# Side-chain replacements in a nanobody against a bacterial VOC domain protein

The target was a bacterial VOC domain-containing protein, and the sequence used may represent just one domain of it.

Target sequence: MIGYVMLGTKDLARGAKFYDAIAEELGAKRLMEDKQLIVWGKPGSKADFSLTYPWDQDPASVGNGTMVAIEAASKEQVDRIYEIAMANGASDEGAPGQRFETFYAGYFRDLDGNKLNVYYSSMSA

The binder was a nanobody (VHH) of 115 residues, numbered here sequentially along the chain and not by an antibody scheme.

Starting nanobody sequence: QLQLVESGGGLVQAGGSMRLSCAASRNFHSPFAGWHRQAPGKQRELVAKIFFGETAYADSVKGRFTISRDNTKNTVYLQMNSLKVEDTAVYYCAALDLMNGEVYWGQGTQVTVSS

The predicted pose of the binder on its target:
């Protein structure tokens, strides 16, 4: 359904290091980059993740009510991705834990304040 | 602050039916919602849930209970048929806020099944 997601950054090089670390755990890599944006994805994946300077050239801001959810393969991968995010400067928005009977998640913000979670759901089969 | 309020509980004879409702205090829709129950002296247990439009049930209630929702009314329902004395419990609704990761609980409604 979703072809790609794009989030804004105030510092593309700094933001790219953060998302490179997360992408490595997911088996993703940079697919395209230039001075304005970087795209990450997995071979065979249809949904790509992008970090960009805004088109209007104003400083990036966080869209109120926006969040990107990263699907993990296990509770253990939720923990690993959250730890990578925190080690690379993320702000905490809720440590990994069981949130509902079949939903395990951790929440954080990237270096630009964009909100994300990483989750595992046993009903996502 | 978001509040969940259960209704529809009460006394019913074994073999009977009852419908519980759970209303949110404001426009709040979560793809993750469910019903739990706690019988006297026992731990709270999951009864039924909706996750992203899919439903699941505890084995003890499969075929007898149905969870559904009406998003236009911010309401989740539990239809309980073929009730047994062992279904006697306080029933709680719960919903997960996917944005902040918090689970909201109602105060519970008593269901008593008499033989």

The site on the target spanned several strands and their neighboring loops. It offered aromatic rings (F100, F103, Y107, Y119) and two methionines (M67, M123), interspersed with charged and polar residues such as R99, E101, T102 and K115.

All structures and binding outcomes here were computed, and none was measured in the lab. Each design was made from, and compared with, the best one up to that point, called the parent sequence.

## Design 1: M99L

Replacing the binder's M99 with leucine weakened predicted binding. This CDR3 methionine had rested against target G65 and M67 and made a backbone hydrogen bond to K115. With leucine, the nanobody could not be placed reliably. Both residues are hydrophobic, so the spot may suit the slender, flexible shape of methionine in particular.

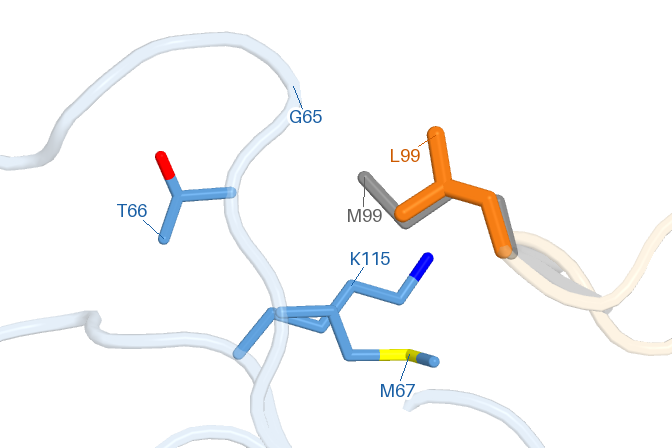
Binder M99L beside target G65, T66, M67 and K115, with the old side chain in gray, the new one in orange and the target's residues in blue. Here and below, any dashes link polar atoms that lie close in one sampled model; the text follows the consensus of the predictions, so the two can differ.

## Design 2: A56V, A94W, L96K and V103D

Together, A56V in CDR2 and A94W, L96K and V103D in CDR3 were computed to be unfavorable. Binder L96 had lain against target R99, F100 and F103, and V103 against the first two, while A56 and A94 only grazed M123 and F100, respectively. No dependable binding mode emerged. Charges beside the phenylalanine rings were a plausible cost, though no single replacement could be blamed.

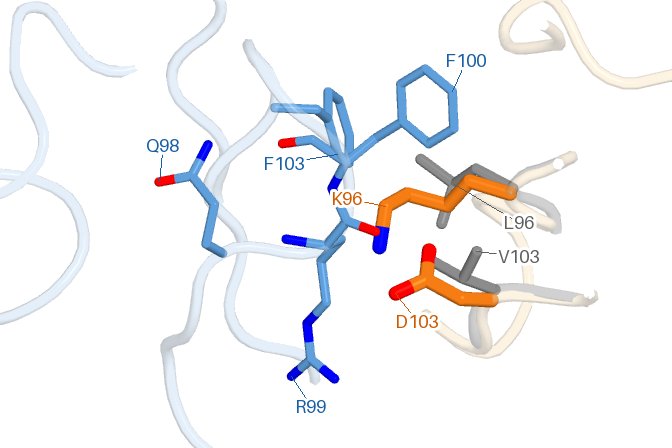
Binder L96K and V103D, laid onto the earlier design's pose, with target Q98, R99, F100 and F103.

## Design 3: F51H, E54V, A56W and M99I

Predicted affinity was lower with F51H, E54V, A56W and M99I. In CDR2, F51 had leaned on target M123, which E54 and A56 just brushed. The new complex was too uncertain to read. Isoleucine, like leucine, put a branched chain where the binder's methionine had met target G65 and M67, but the CDR2 changes may have mattered as much.

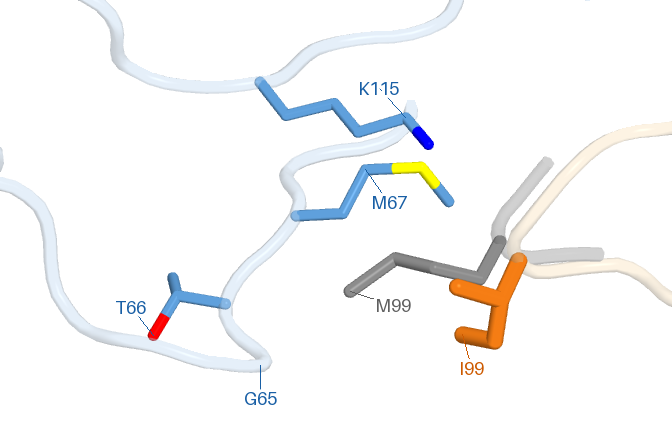
Binder M99I with target G65, T66, M67 and K115.

## Design 4: L96W

The CDR3 replacement L96W was expected to reduce affinity. Leucine had fitted among target R99, F100 and F103, whereas the tryptophan variant had no trustworthy placement. Aromatic neighbors do not guarantee room for another ring, and the indole was probably too large.

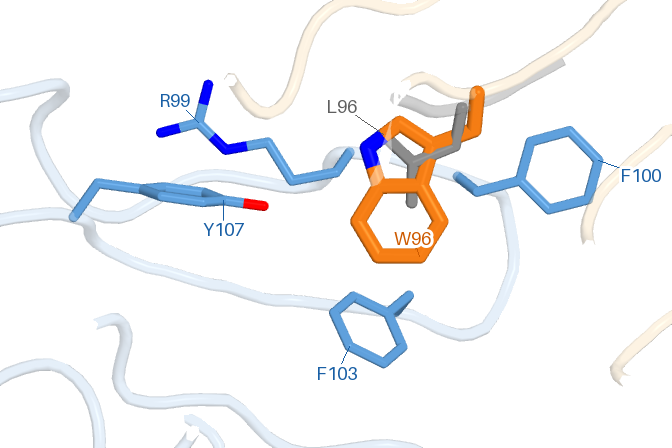
Binder L96W with target R99, F100, F103 and Y107.

## Design 5: G101W

With G101W in CDR3, predicted binding was weaker. The glycine had made only glancing contact with target R99 and Y107, and the variant's position was left unresolved. Glycine fits tight spaces and allows unusual backbone angles, and either property could have mattered.

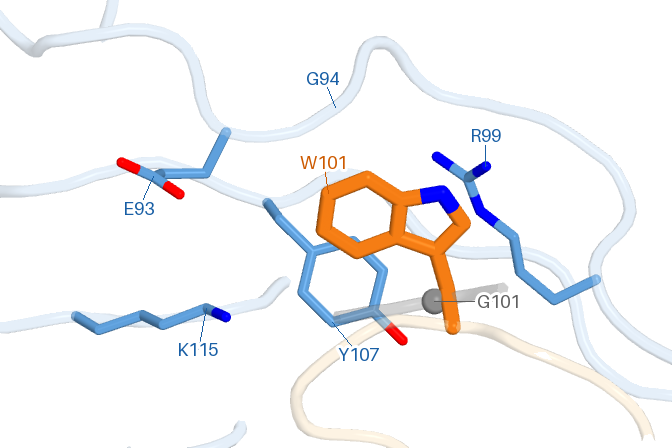
Binder G101W with target E93, G94, R99, Y107 and K115.

## Design 6: V103T

V103T left predicted affinity about the same. The CDR3 valine had made nonpolar contact with target R99 and F100, while the similarly shaped threonine hydrogen-bonded to the R99 backbone instead. The exchange appeared roughly even, and the parent sequence kept valine.

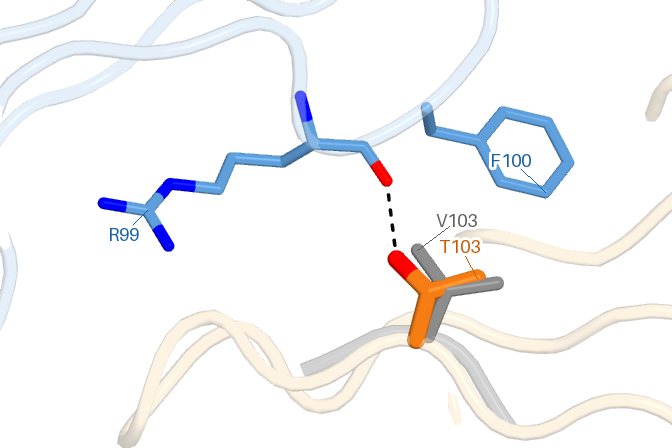
Binder V103T with target R99 and F100.

## Design 7: E54F, A94W, D97V and L98F

Combining E54F in CDR2 with A94W, D97V and L98F in CDR3 lowered predicted affinity. Binder L98 had contacted target F103 and made a backbone hydrogen bond to Y107. The other three had only skimmed target M123, F100 and Y107, respectively. Without a credible model of the new complex, the cause remained open.

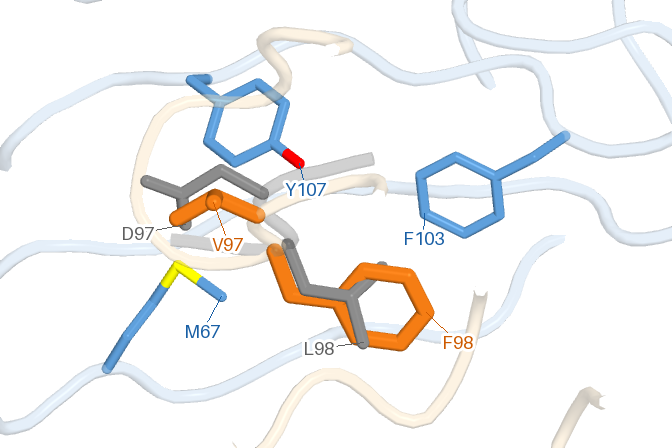
Binder L98F and D97V with target M67, F103 and Y107.

## Design 8: F28Y, F32L, A33V and N100Y

Combining F28Y, F32L and A33V in CDR1 with N100Y in CDR3 raised predicted affinity, and all four entered the parent sequence. Binder F32 had contacted target F103 alone, whereas L32 reached both F100 and F103. Binder position 28 still made no steady contact, 33 still grazed target F100, and 100 still grazed Y107 and K115. Elsewhere, framework L46 gained contact with target F100 as binder V103 lost it.

Leucine may have fitted the pair of rings better than phenylalanine did, but it was never tested alone, so the credit belonged to the group.

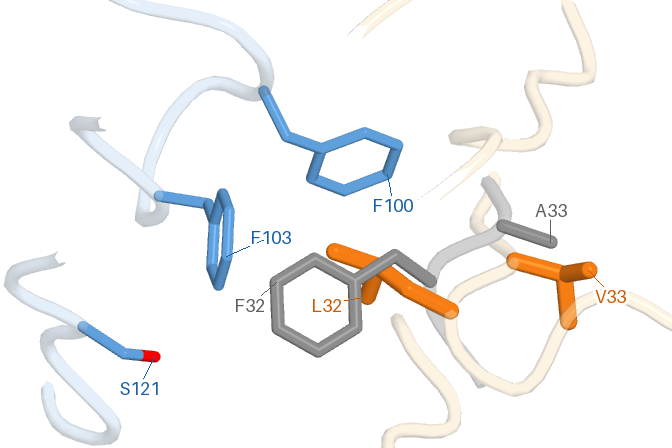
Binder F32L and A33V with target F100, F103 and S121.

## Design 9: G34F

G34F in CDR1 made predicted binding much weaker. The glycine had sat just within reach of target F100, and the variant found no convincing orientation. A light contact can mean that a small residue is leaving room for the target, and the added ring probably took that room.

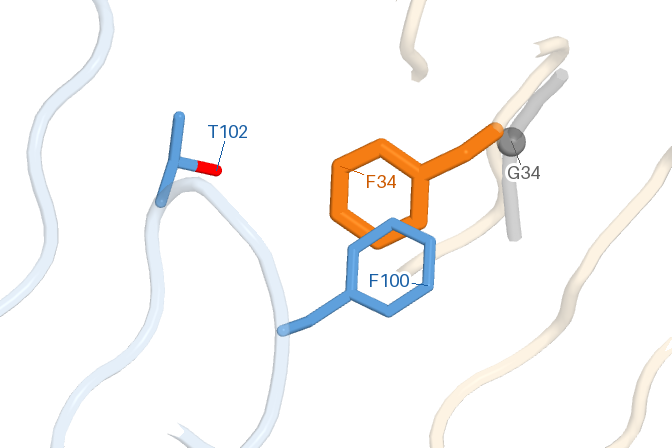
Binder G34F with target F100 and T102.

## Design 10: K49M, F51T, L96E and M99T

The set K49M, F51T, L96E and M99T was computed to be strongly unfavorable. In the parent's CDR2, K49 had hydrogen-bonded to target T102 and S122, and F51 had met F103. In CDR3, L96 had contacted target R99, F100 and F103, and M99 had covered G65, T66, M67 and K115. The variant's contacts could not be established. Making three hydrophobic contact residues polar or charged offered a likely explanation, although their effects were not separated.

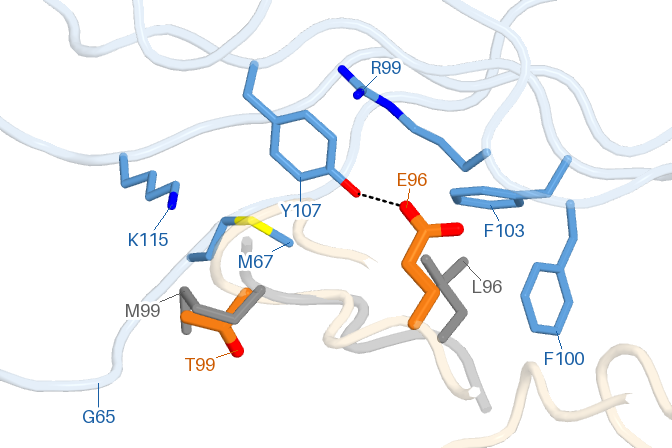
Binder M99T and L96E with target G65, M67, R99, F100, F103, Y107 and K115.

## Design 11: K49V

K49V in CDR2 made predicted binding much stronger and was carried forward. Lysine had hydrogen-bonded to target T102 and the backbone of S122 while lying against M123. Valine gave up both bonds, kept M123 and added contact with F100. Binder V103 also lost its contact with target R99.

Stripping water from a lysine's charge is costly, and hydrogen bonds do not always repay that cost. A compact nonpolar residue probably suited this greasy neighborhood better.

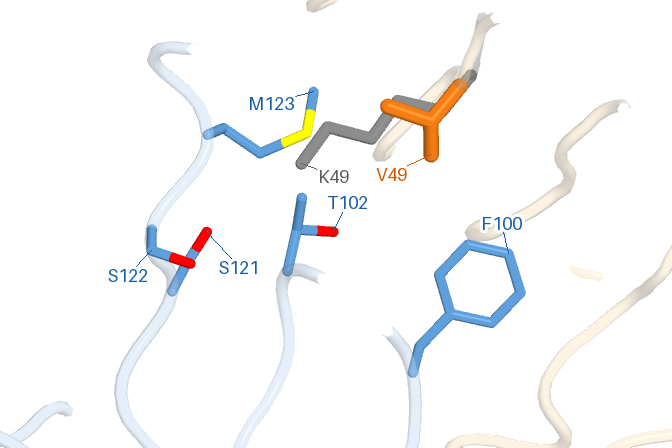
Binder K49V with target F100, T102, S121, S122 and M123.

## Design 12: G101E

Predicted affinity fell sharply with G101E. Where the CDR3 glycine had hardly met target R99 and Y107, glutamate pressed against both and formed a salt bridge with R99. Meanwhile, binder M99 exchanged its packing against target K115 for T66, and L46 lost F100. The salt bridge apparently did not make up for crowding or straining the loop.

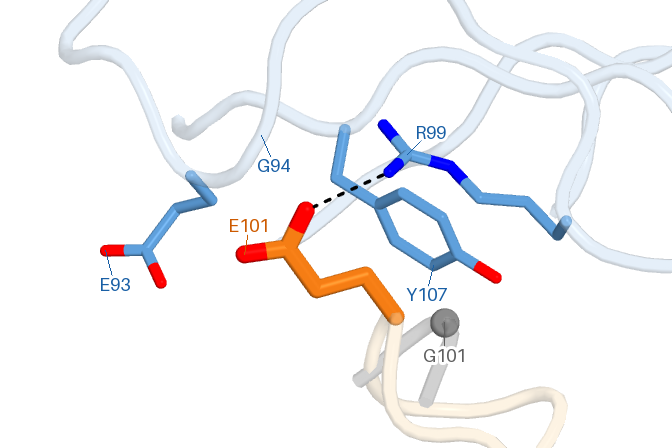
Binder G101E with target E93, G94, R99 and Y107.

## Design 13: L32Y, Y57L, L98Q and G101M

A design carrying L32Y, Y57L, L98Q and G101M was expected to reduce affinity greatly. Binder L32 had touched target F100 and F103, and L98 had met F103 and Y107, while Y57 in CDR2 had no lasting contact. The new interface could not be modelled with confidence. More polar groups beside target F103 and the loss of the binder's glycine were both possible causes.

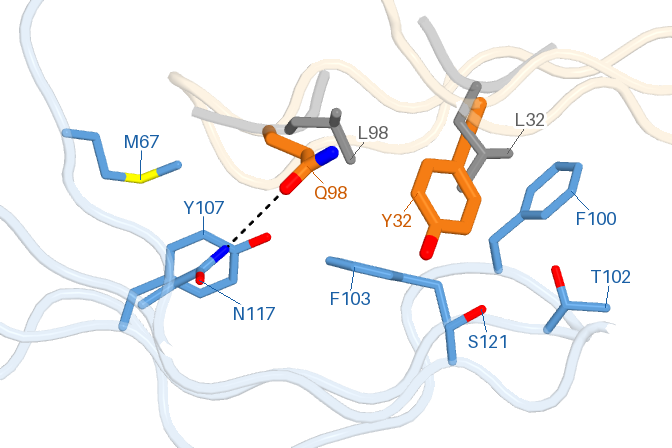
Binder L32Y and L98Q with target M67, F100, T102, F103, Y107, N117 and S121.

## Design 14: A94Y

On its own, A94Y was computed to be highly unfavorable. In the parent sequence, this alanine at the base of CDR3 sat directly against target F100. Tyrosine gave no reliable complex, suggesting that the space held a methyl group but not a ring. That reading also fitted both designs containing A94W.

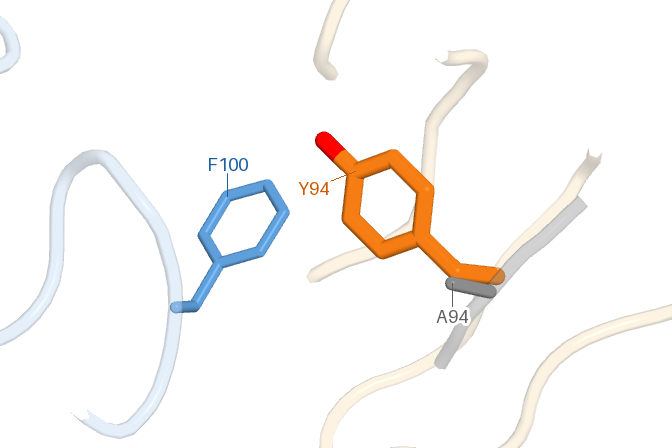
Binder A94Y with target F100.

## Design 15: I50V, D97L, L98H and Y100F

Predicted binding was far weaker after I50V, D97L, L98H and Y100F. Binder I50 in CDR2 had only brushed target M123, and D97 and Y100 in CDR3 had light contact around Y107. Only L98 had been firmly engaged, with target F103 and Y107. That made the more polar histidine a suspect, but the variant's placement was uncertain, and D97 might have helped shape the loop.

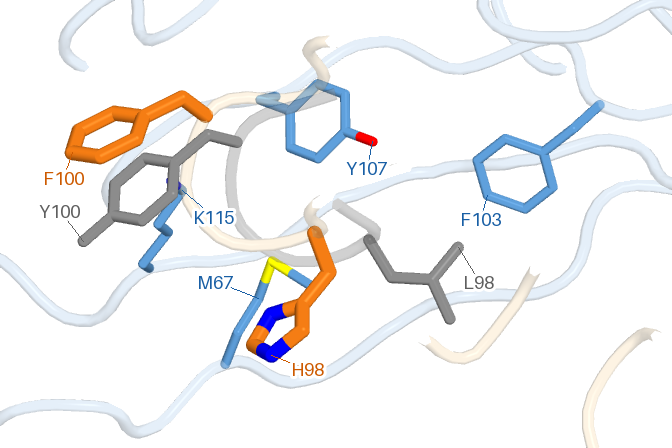
Binder L98H and Y100F with target M67, F103, Y107 and K115.

## Design 16: G101D

G101D gave much lower predicted affinity. Like glutamate, aspartate turned the glycine's faint contacts into packing against target R99 and Y107, plus a salt bridge to R99. The same shifts followed at binder M99 and L46. Shortening the acid did not help, which suggested that the position tolerated side chains poorly.

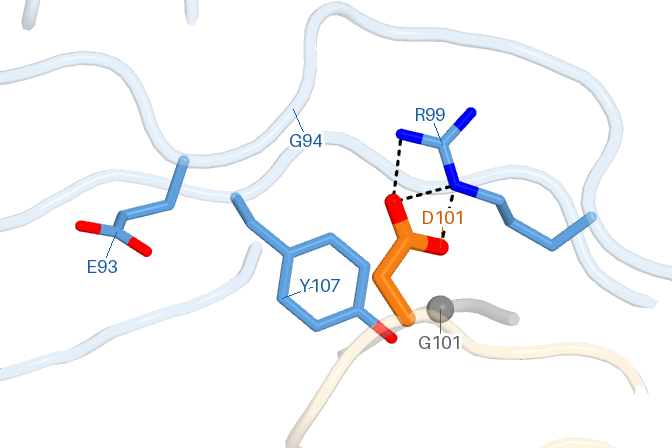
Binder G101D with target E93, G94, R99 and Y107.

## Design 17: T55W, A56F, M99W and G101Q

The replacements T55W, A56F, M99W and G101Q weakened predicted binding by a wide margin. In CDR2, position 55 still just grazed target M123, while F56 now lay against it. In CDR3, W99 kept the methionine's contacts and added target T66, and Q101 met R99 and Y107 and hydrogen-bonded to the E93 backbone. Binder L46 lost target F100.

These mostly added contacts did not explain the result, although it matched every other design that replaced the binder's G101.

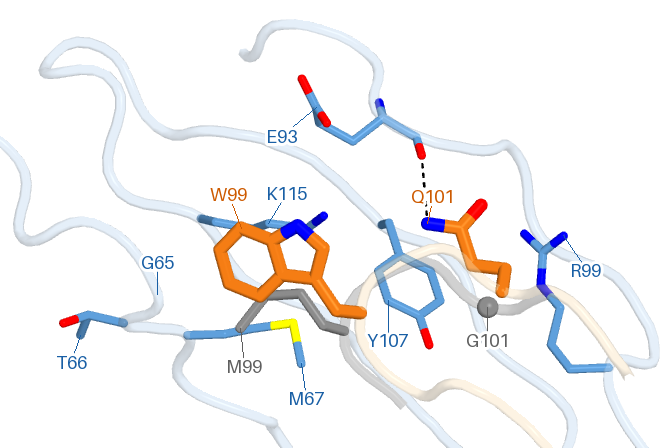
Binder M99W and G101Q with target G65, T66, M67, E93, R99, Y107 and K115.

## Design 18: Y57M

Y57M in CDR2 was expected to enhance affinity, and it was kept. Neither tyrosine nor methionine touched the target consistently, and binder L46 lost contact with target F100, so the contacts did not account for the gain. An indirect effect on how CDR2 sat was possible.

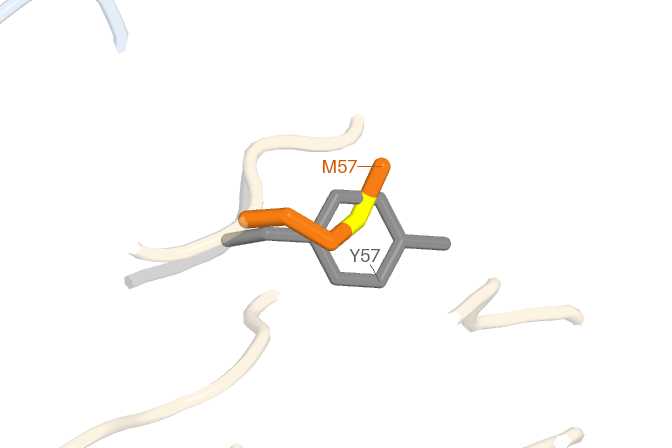
Binder Y57M, with no target residue close enough to be drawn.

## The resulting nanobody and what the target favored

Design 18 was the best overall, with far stronger predicted binding than the starting nanobody and a confidently modelled interface. It carried F28Y, F32L, A33V, K49V, Y57M and N100Y.

Final nanobody sequence: QLQLVESGGGLVQAGGSMRLSCAASRNYHSPLVGWHRQAPGKQRELVAVIFFGETAMADSVKGRFTISRDNTKNTVYLQMNSLKVEDTAVYYCAALDLMYGEVYWGQGTQVTVSS

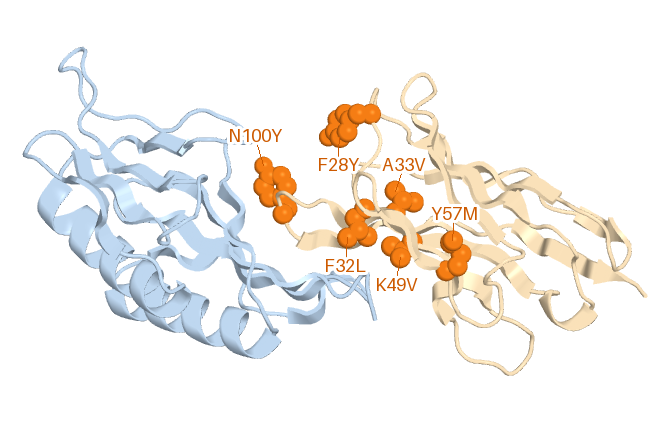
The whole final complex, with the target in pale blue, the binder in pale orange and the side chains that differ from the start as orange spheres.

The predictions favored a close, largely hydrophobic fit around target F100 and F103. Binder L32 and L96 touched both rings, H36, A94 and V103 met F100, and F51 and L98 met F103. Binder F51 also reached target Y119 and S121 and joined V49 and A56 against M123. From the framework, H36 hydrogen-bonded to target E101 and L46 rested against it. Binder M99 covered target G65, M67 and K115, and backbone hydrogen bonds tied binder L98 and G101 to Y107 and M99 to K115.

On the binder, the preferred side chains were a compact nonpolar one at 49, leucine at 96, methionine at 57 and 99, alanine at 94, and glycine at 34 and 101. Support for leucine at 32 and 98 and phenylalanine at 51 came only from contacts and grouped replacements, while 103 accepted valine or threonine. The predictions argued against large rings at 34, 94 and 96 and, less directly, against polar or charged replacements for the leucines facing the target's phenylalanines. They also disfavored every design that gave up G101, even when it gained a salt bridge.